The target was RPN12, a regulatory subunit of the 26S proteasome, from Microsporidia; the sequence used may cover just one domain. The site was a mostly helical surface where nonpolar side chains lay among charged ones, and the binder was an 82-residue minibinder with three helices. No binding measurements entered this work: every structure and outcome was a prediction.

Target sequence: MNKQLSEVESLCLSEIKKGNTKAVEMYFGPYVSYNPSTKNSAFIKAYILLYYLSEGKKKMFYTTIETVTPTELEDSCIKLVIEVDMCVSIGAVERLRNTVERNSIKEFDRFLRSILENQMKIMESPENSNEYSPWIESQEDKKAIENAIFIGRNSSANF

Starting binder: SIRAILMIWWLGKNLFEENDDVELMEEIYDKFDDALDEMEERMKKAGLKEDSPRFKILQFAMKEMEEAFEKYLKEQKEKEEN

This is the structural model for those sequences.
């Protein structure tokens, strides 16, 4: 068990260093099947999550984020994914730009720049601007989130 | 869903740090707390165990939000005393 997880984890890390995203994605399925929560799992999950955001693969992003463990939420890589996802969701383009420009993890740069570029194109097209996707299962969750987004936009210039 | 939990948590933490209207922030906190409580009730009703990753993330978010709000209230009281 641990030996097989370690081997797949090493393959994921190796392909990330090469920039071979399709290979990473291919190994990622078996990888998450082990329910990993290792010192590298947050980085690997963040890589794939940012890839899915950059490609607009919302269903894959939502499915993959469900694999994140409580320990991994404390990792800076996962915090970065959450920040980027939330900035995209509420249309905080300037906050997103600052986050992308401050990024020190070179393996994420391509995805982060693509996410920012896509968001800037949405801002230039009013018909696509600021629409929140209703992926949420309950109306109470949707209402609470919509209220929070409205309040955030009206109460802070830093959003 | 985990994403919905994280969104409420993220929004709450960022709102409390940037607003001086304490009564408004108390109302918002109460709404976020109610939303998380309802999520917790739905998880229990669905038979989700308390040691599951999703339940633990919910409890993490609830605790983090309570702590952030308590810190916010303390900082606002200190501003009024100065």
């Amino acid at each position: 068990m641990n030996k097989q997880l370690s081997e797949v984890e090493s393959l994921c890390l190796s392909e990330i260093k090469k920039g071979n995203t399709k290979a990473v994605e291919m190994y990622f399925g078996p990888y998450v099947s082990y329910n990993p929560s290792t010192k590298n799992s947050a980085f690997i999950k963040a890589y794939i999550l940012l890839y899915y955001l950059s490609e607009g693969k919302k269903k894959m992003f939502y499915t993959t984020i469900e694999t994140v463990t409580p320990t991994e939420l404390e990792d800076s890589c996962i915090k970065l994914v959450i920040e980027v996802d939330m900035c995209v969701s509420i249309g905080a383009v300037e906050r997103l730009r600052n986050t992308v420009e401050r990024n020190s993890i070179k393996e994420f740069d391509r995805f982060l720049r693509s996410i920012l570029e896509n968001q800037m194109k949405i801002m230039e097209s009013p018909e696509n601007s600021n629409e929140y996707s209703p992926w949420i299962e309950s109306q109470e969750d949707k209402k609470a989130i919509e209220n929070a987004i409205f309040i955030g936009r009206n109460s802070s210039a830093n959003f | 869903s985990i994403r919905a939990i994280l969104m409420i948590w993220w929004l709450g933490k960022n709102l409390f740090e940037e607003n001086d209207d304490v009564e408004l922030m108390e109302e918002i906190y109460d709404k976020f707390d109610d939303a998380l409580d309802e999520m917790e009730e739905r998880m229990k009703k669905a038979g989700l165990k308390e040691d599951s990753p999703r339940f633990k993330i919910l409890q993490f978010a609830m605790k983090e939000m309570e702590e952030a709000f308590e810190k916010y209230l303390k900082e606002q009281k200190e501003k009024e005393e100065n």

Binder helix 1 ran across target Ile82, Met86 and Ile90. Helix 2 met the target stretch from Asp141 to Ile151, and helix 3 lay against target Glu66, Pro70 and Leu73. Each trial made substitutions in the baseline, the best binder up to that point.

Trial 1 was M7F/K31G. Met7, in helix 1, had packed against target Met86, Ile145 and Ile149, while Lys31, in helix 2, had no lasting contact. Computed binding went down, and the starting design remained the baseline. Phe7 kept target Met86 but otherwise changed partners, to Ser89, Ile90, Ala148 and Ile151. A rigid ring may have fitted less well than flexible methionine, or glycine may have weakened helix 2.

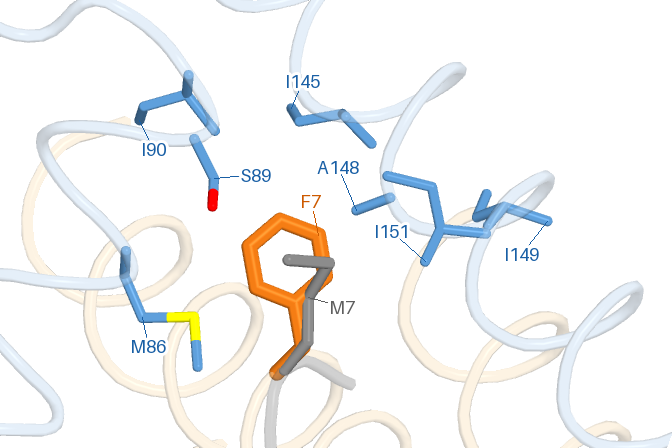
M7F near target Met86, Ile90, Ile145 and Ile149, with the old side chain gray, the new one orange and target residues blue. These views use one predicted model apiece and draw its polar contacts as dashes; some don't hold up in repeat predictions, and the text doesn't count them.

Trial 2 made R3Y/L15Y, both in helix 1. Arg3 had formed a salt bridge with target Asp85, hydrogen-bonded to Ser89 and rested on Tyr62; Leu15 had touched target Ile151 and Gly152. The calculation disfavored the pair, which was dropped. Tyr3 packed among target Phe61, Tyr62 and Ile65 and hydrogen-bonded to Asp85 and, through its backbone, Glu66. Tyr15 reached target Ile151, Ser155 and Phe159. The added packing may not have repaid the loss of the salt bridge.

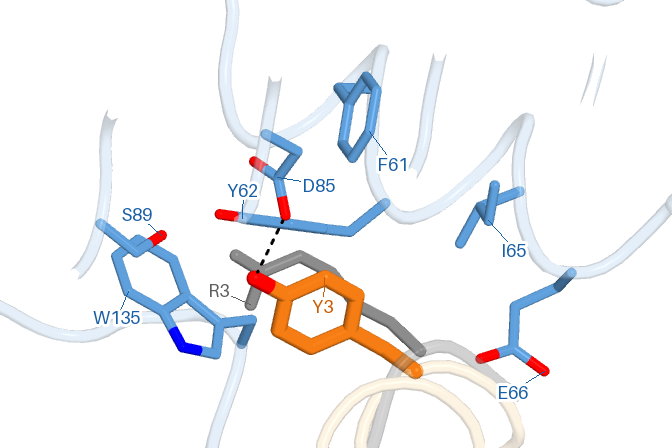
R3Y beside target Phe61, Tyr62, Ile65, Asp85 and Ser89.

Trial 3 combined L15Y/E18Q/I57F. Besides replacing Leu15, it changed Glu18 in helix 1, which had hydrogen-bonded to target Ser156, and Ile57 in helix 3, which had sat on target Pro70 and Leu73. Computed binding fell, so the baseline stood. The binder could not be placed reliably, leaving no contacts to interpret. Crowding by the larger rings was one possible cause.

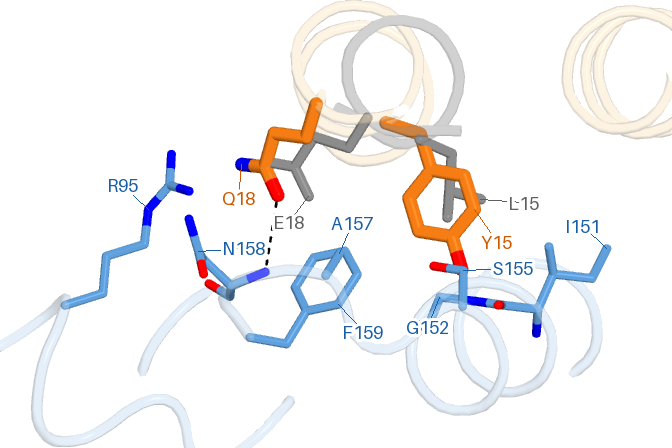
L15Y and E18Q near target Ile151, Gly152, Ser155 and Asn158.

In trial 4 the substitutions were E18Q/L24K/F60W. Glu18 had bonded to target Ser156, Leu24 in helix 2 had lacked a steady partner, and Phe60 in helix 3 had leaned on target Leu73. Computed binding went up, and this became the baseline. Gln18 packed against target Ala157 and Asn158, hydrogen-bonding to the latter's backbone, and Lys24 touched target Ser155. Trp60 kept target Leu73 and added a hydrogen bond to Glu74. An indole can both cover a nonpolar patch and donate to a nearby carboxylate, which plausibly helped, though no substitution was tested alone.

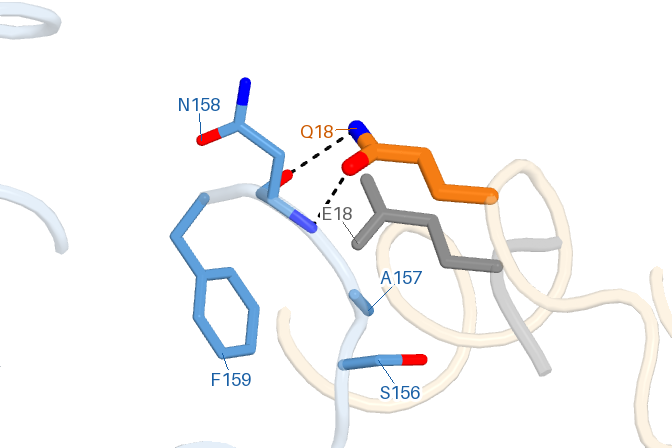
E18Q alongside target Ser156, Ala157, Asn158 and Phe159.

Trial 5 introduced L6A/K24D. Leu6, in helix 1, had nestled among target Ile65, Leu73 and Ile82, and Lys24 had lain against target Ser155. The calculation strongly disfavored the variant, and it was discarded. No dependable model of the complex emerged. Alanine probably left a gap in the nonpolar cluster, but the charge reversal at binder position 24 could also have contributed.

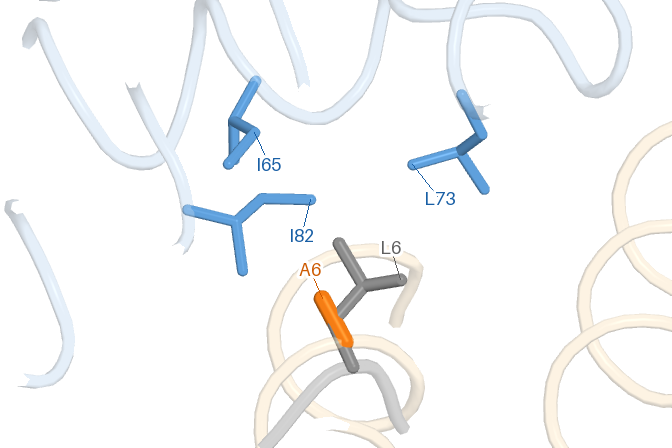
L6A among target Ile65, Leu73 and Ile82.

Trial 6 tested W10V/L15V in helix 1. Trp10 had hydrogen-bonded to target Glu83 and packed against Met86, Ile90, Arg95 and Phe159; Leu15 had contacted target Gly152, Ala157 and Phe159. Computed binding went down, and neither was kept. Val10 reached only target Ile82 and Met86, while Val15 just grazed target Gly152 and Ser155. Valine was likely too short to cover the same surface, and its side chain offered Glu83 no hydrogen bond.

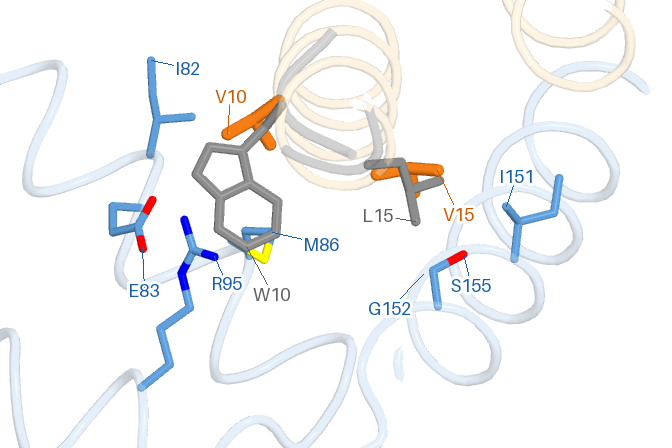
W10V and L15V with target Ile82, Glu83, Met86, Gly152 and Ser155.

Trial 7 was A4V/W10M/F32W. Ala4, in helix 1, had fitted against target Asp141 and Ile145, Trp10 had spanned the patch around target Glu83 and Met86, and Phe32, in helix 2, had rested on target Ala148. Computed binding dropped sharply, and the set was abandoned. The binder's position was too uncertain to assign contacts. Methionine, like valine, lacked tryptophan's broad ring and donor group, although added bulk at binder positions 4 and 32 may have mattered too.

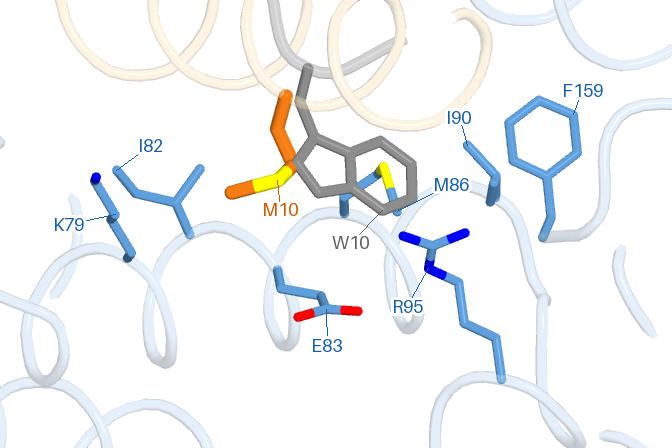
W10M near target Glu83, Met86, Ile90 and Arg95.

Trial 8 paired I28V/E64K. Ile28, in helix 2, had touched target Ile151, and Glu64, in helix 3, had sat close to the similarly charged target Glu74. The calculation favored the pair, and both entered the baseline. Val28 still touched target Ile151, while Lys64 formed a salt bridge with target Glu74. Elsewhere, binder Arg3 gained a salt bridge to target Glu137. Turning repulsion into attraction at Glu74 was the likeliest explanation, although valine's share could not be separated.

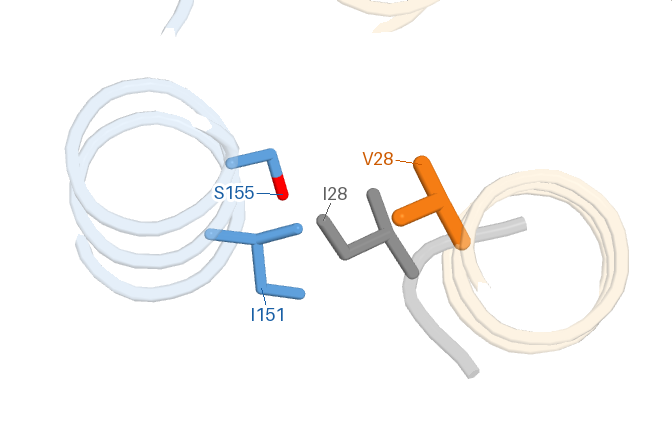
I28V next to target Ile151 and Ser155.

Trial 9 made L15I/Q18L. Leu15 had packed on target Gly152 and Ala157, and Gln18 had hydrogen-bonded to the backbone of target Asn158. This pair was disfavored by the calculation and set aside. Ile15 touched target Gly152 and Phe159, and Leu18 lay against target Asn158 without the hydrogen bond. Losing that polar contact, or placing a beta-branched residue in the helix, may have been the cost.

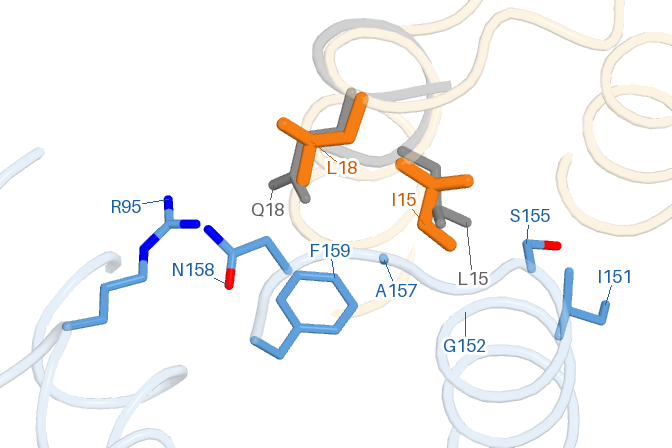
L15I and Q18L by target Gly152, Ala157, Asn158 and Phe159.

Trial 10 brought together F32Y/R42E/I57L. Phe32 had contacted target Ala148 and Ile151; Arg42, also in helix 2, had touched target Glu140 and formed a salt bridge with Asp141; Ile57 had covered target Thr69, Pro70 and Leu73. Computed binding declined, leaving the baseline unchanged. Tyr32 added hydrogen bonds to the backbone of target Ala148 and Gly152, but Glu42 found no stable partner and Leu57 kept only target Leu73. The lost salt bridge and thinner packing probably outweighed the new bonds.

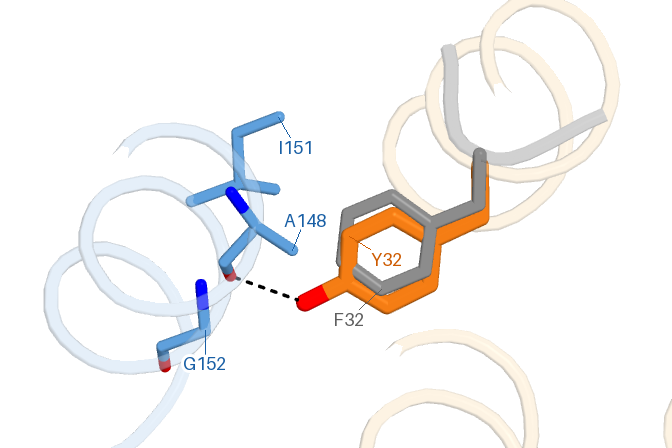
F32Y against target Ala148, Ile151 and Gly152.

Trial 11 applied R3A/K31E/R54M. Arg3 had paired with target Asp85 and Glu137 and contacted Tyr62 and Ser89. Lys31 had touched target Ile151, and Arg54, in helix 3, had formed a salt bridge with target Glu66. Computed binding went down steeply, and none was retained. The prediction gave no trustworthy placement of the binder. Each substitution removed a positive charge, which likely suited this acidic site poorly.

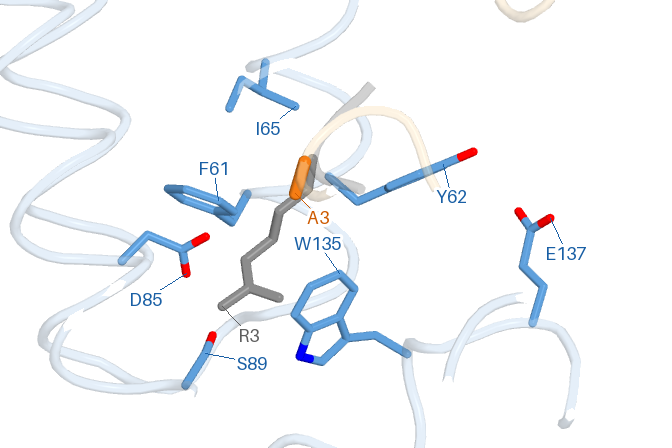
R3A near target Tyr62, Asp85, Ser89 and Glu137.

Trial 12 was I8M/L15Y/K24H. Ile8, in helix 1, had only brushed target Ala144 and Ala148, and Leu15 had lain on target Gly152 and Ala157. Lys24 had touched target Ser155 and hydrogen-bonded to the backbone of Asn154. The calculation disfavored the set, so the baseline held. Met8 packed against target Ala144, Ile145 and Ala148, but Tyr15 touched only target Ser155 and His24 lost contact. Binder Ala4, Met7 and Phe32 also lost packing, suggesting that the larger side chains had disturbed the fit nearby.

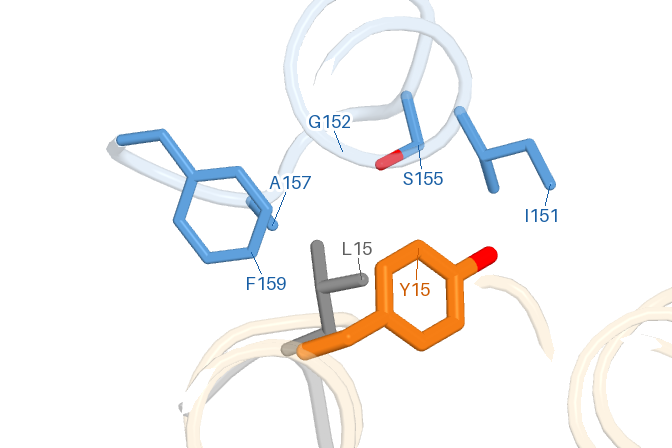
L15Y beside target Gly152, Ser155 and Ala157.

Trial 13 made I2V/P53N. Ile2, at the start of helix 1, had packed against target Glu66 and bonded to it through its backbone. Pro53, in helix 3, had made no persistent contact. Computed binding rose, and the pair was carried into the baseline. Val2 kept the Glu66 contacts and also touched target Ile65, while Asn53 hydrogen-bonded to the backbone of target Glu66 and Val68. Its amide plausibly satisfied backbone groups exposed where the target helix ended, something proline could not do, though valine may have helped too.

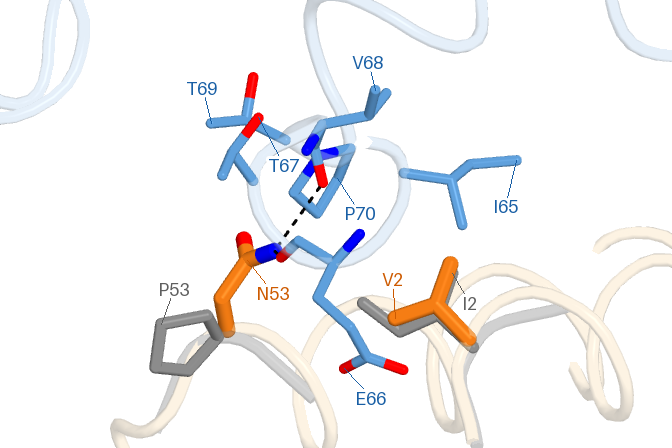
I2V and P53N with target Ile65, Glu66, Val68 and Pro70.

Trial 14 tested V2A/M43W. Val2 had contacted target Ile65 and Glu66, whereas Met43, in helix 2, had no regular partner. Computed binding was essentially unchanged, and the baseline stayed. Ala2 preserved the packing and the backbone hydrogen bond, and Trp43 did not engage the target. Binder Ile57 lost touch with target Thr69 and Pro70. Position 2 seemed to need little side-chain bulk.

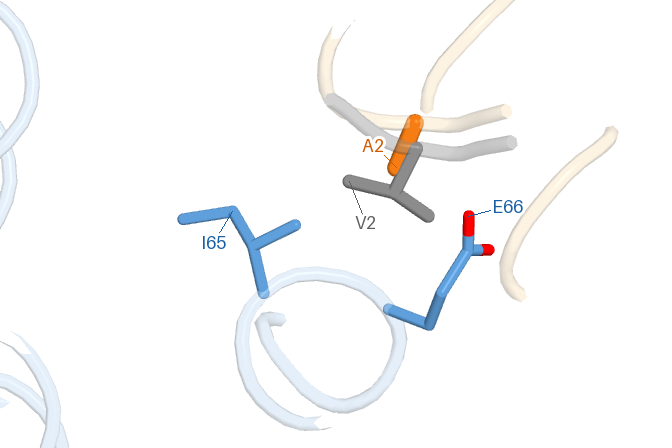
V2A next to target Ile65 and Glu66.

Trial 15 made F32L/A35E in helix 2. Phe32 had rested on target Ala148, and Ala35 had lacked a steady contact. The calculation showed no clear preference, so the pair was not adopted. Leu32 still packed on target Ala148, suggesting that a ring was not essential there. Glu35 touched target Ala144 and hydrogen-bonded to Asn147, but these new contacts brought no evident net gain.

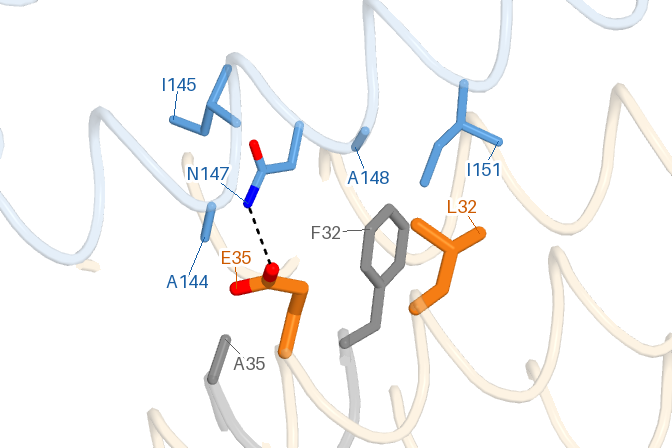
F32L and A35E near target Ala144, Asn147 and Ala148.

The best design came from trial 13 and carried I2V/E18Q/L24K/I28V/P53N/F60W/E64K. The calculation favored it strongly over the start and modelled its interface with confidence.

Final binder: SVRAILMIWWLGKNLFEQNDDVEKMEEVYDKFDDALDEMEERMKKAGLKEDSNRFKILQWAMKKMEEAFEKYLKEQKEKEEN

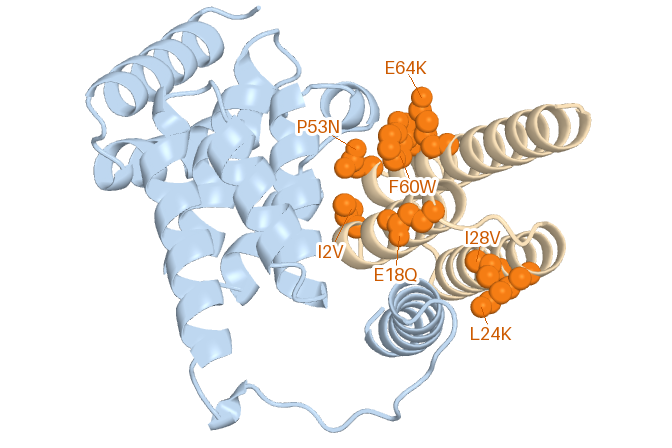
The whole final complex, with the target pale blue, the binder pale orange and side chains differing from the start as orange spheres.

Contacts with the target's C-terminal stretch varied between models. In the final one, binder Leu15 lay on target Ala144 and Ile145, Arg42 bonded to target Ser156, and Lys24 sat near the like charge of target Lys142. Pairings in that region therefore deserved less trust, and because substitutions always came in groups, the preferences at single positions remained inferences.

The predictions favored a nonpolar center on helix 1: Leu6 filling the space among target Ile65, Leu73 and Ile82, flexible Met7 on target Met86, and Trp10 covering target Met86 and Ile90 while bonding to Glu83. Around it they favored positive side chains facing target acids, with Arg3 at Asp85, Arg54 at Glu66 and Lys64 at Glu74. Helix 3 did best with Ile57 and Trp60 over target Pro70 and Leu73, and with Asn53 bonding to the target backbone. Binder position 2 tolerated small side chains, and position 32 accepted leucine or phenylalanine. The sets to avoid, by these calculations, were those that shrank Leu6 or Trp10, removed the interface arginines, or replaced Leu15 with tyrosine or a beta-branched residue.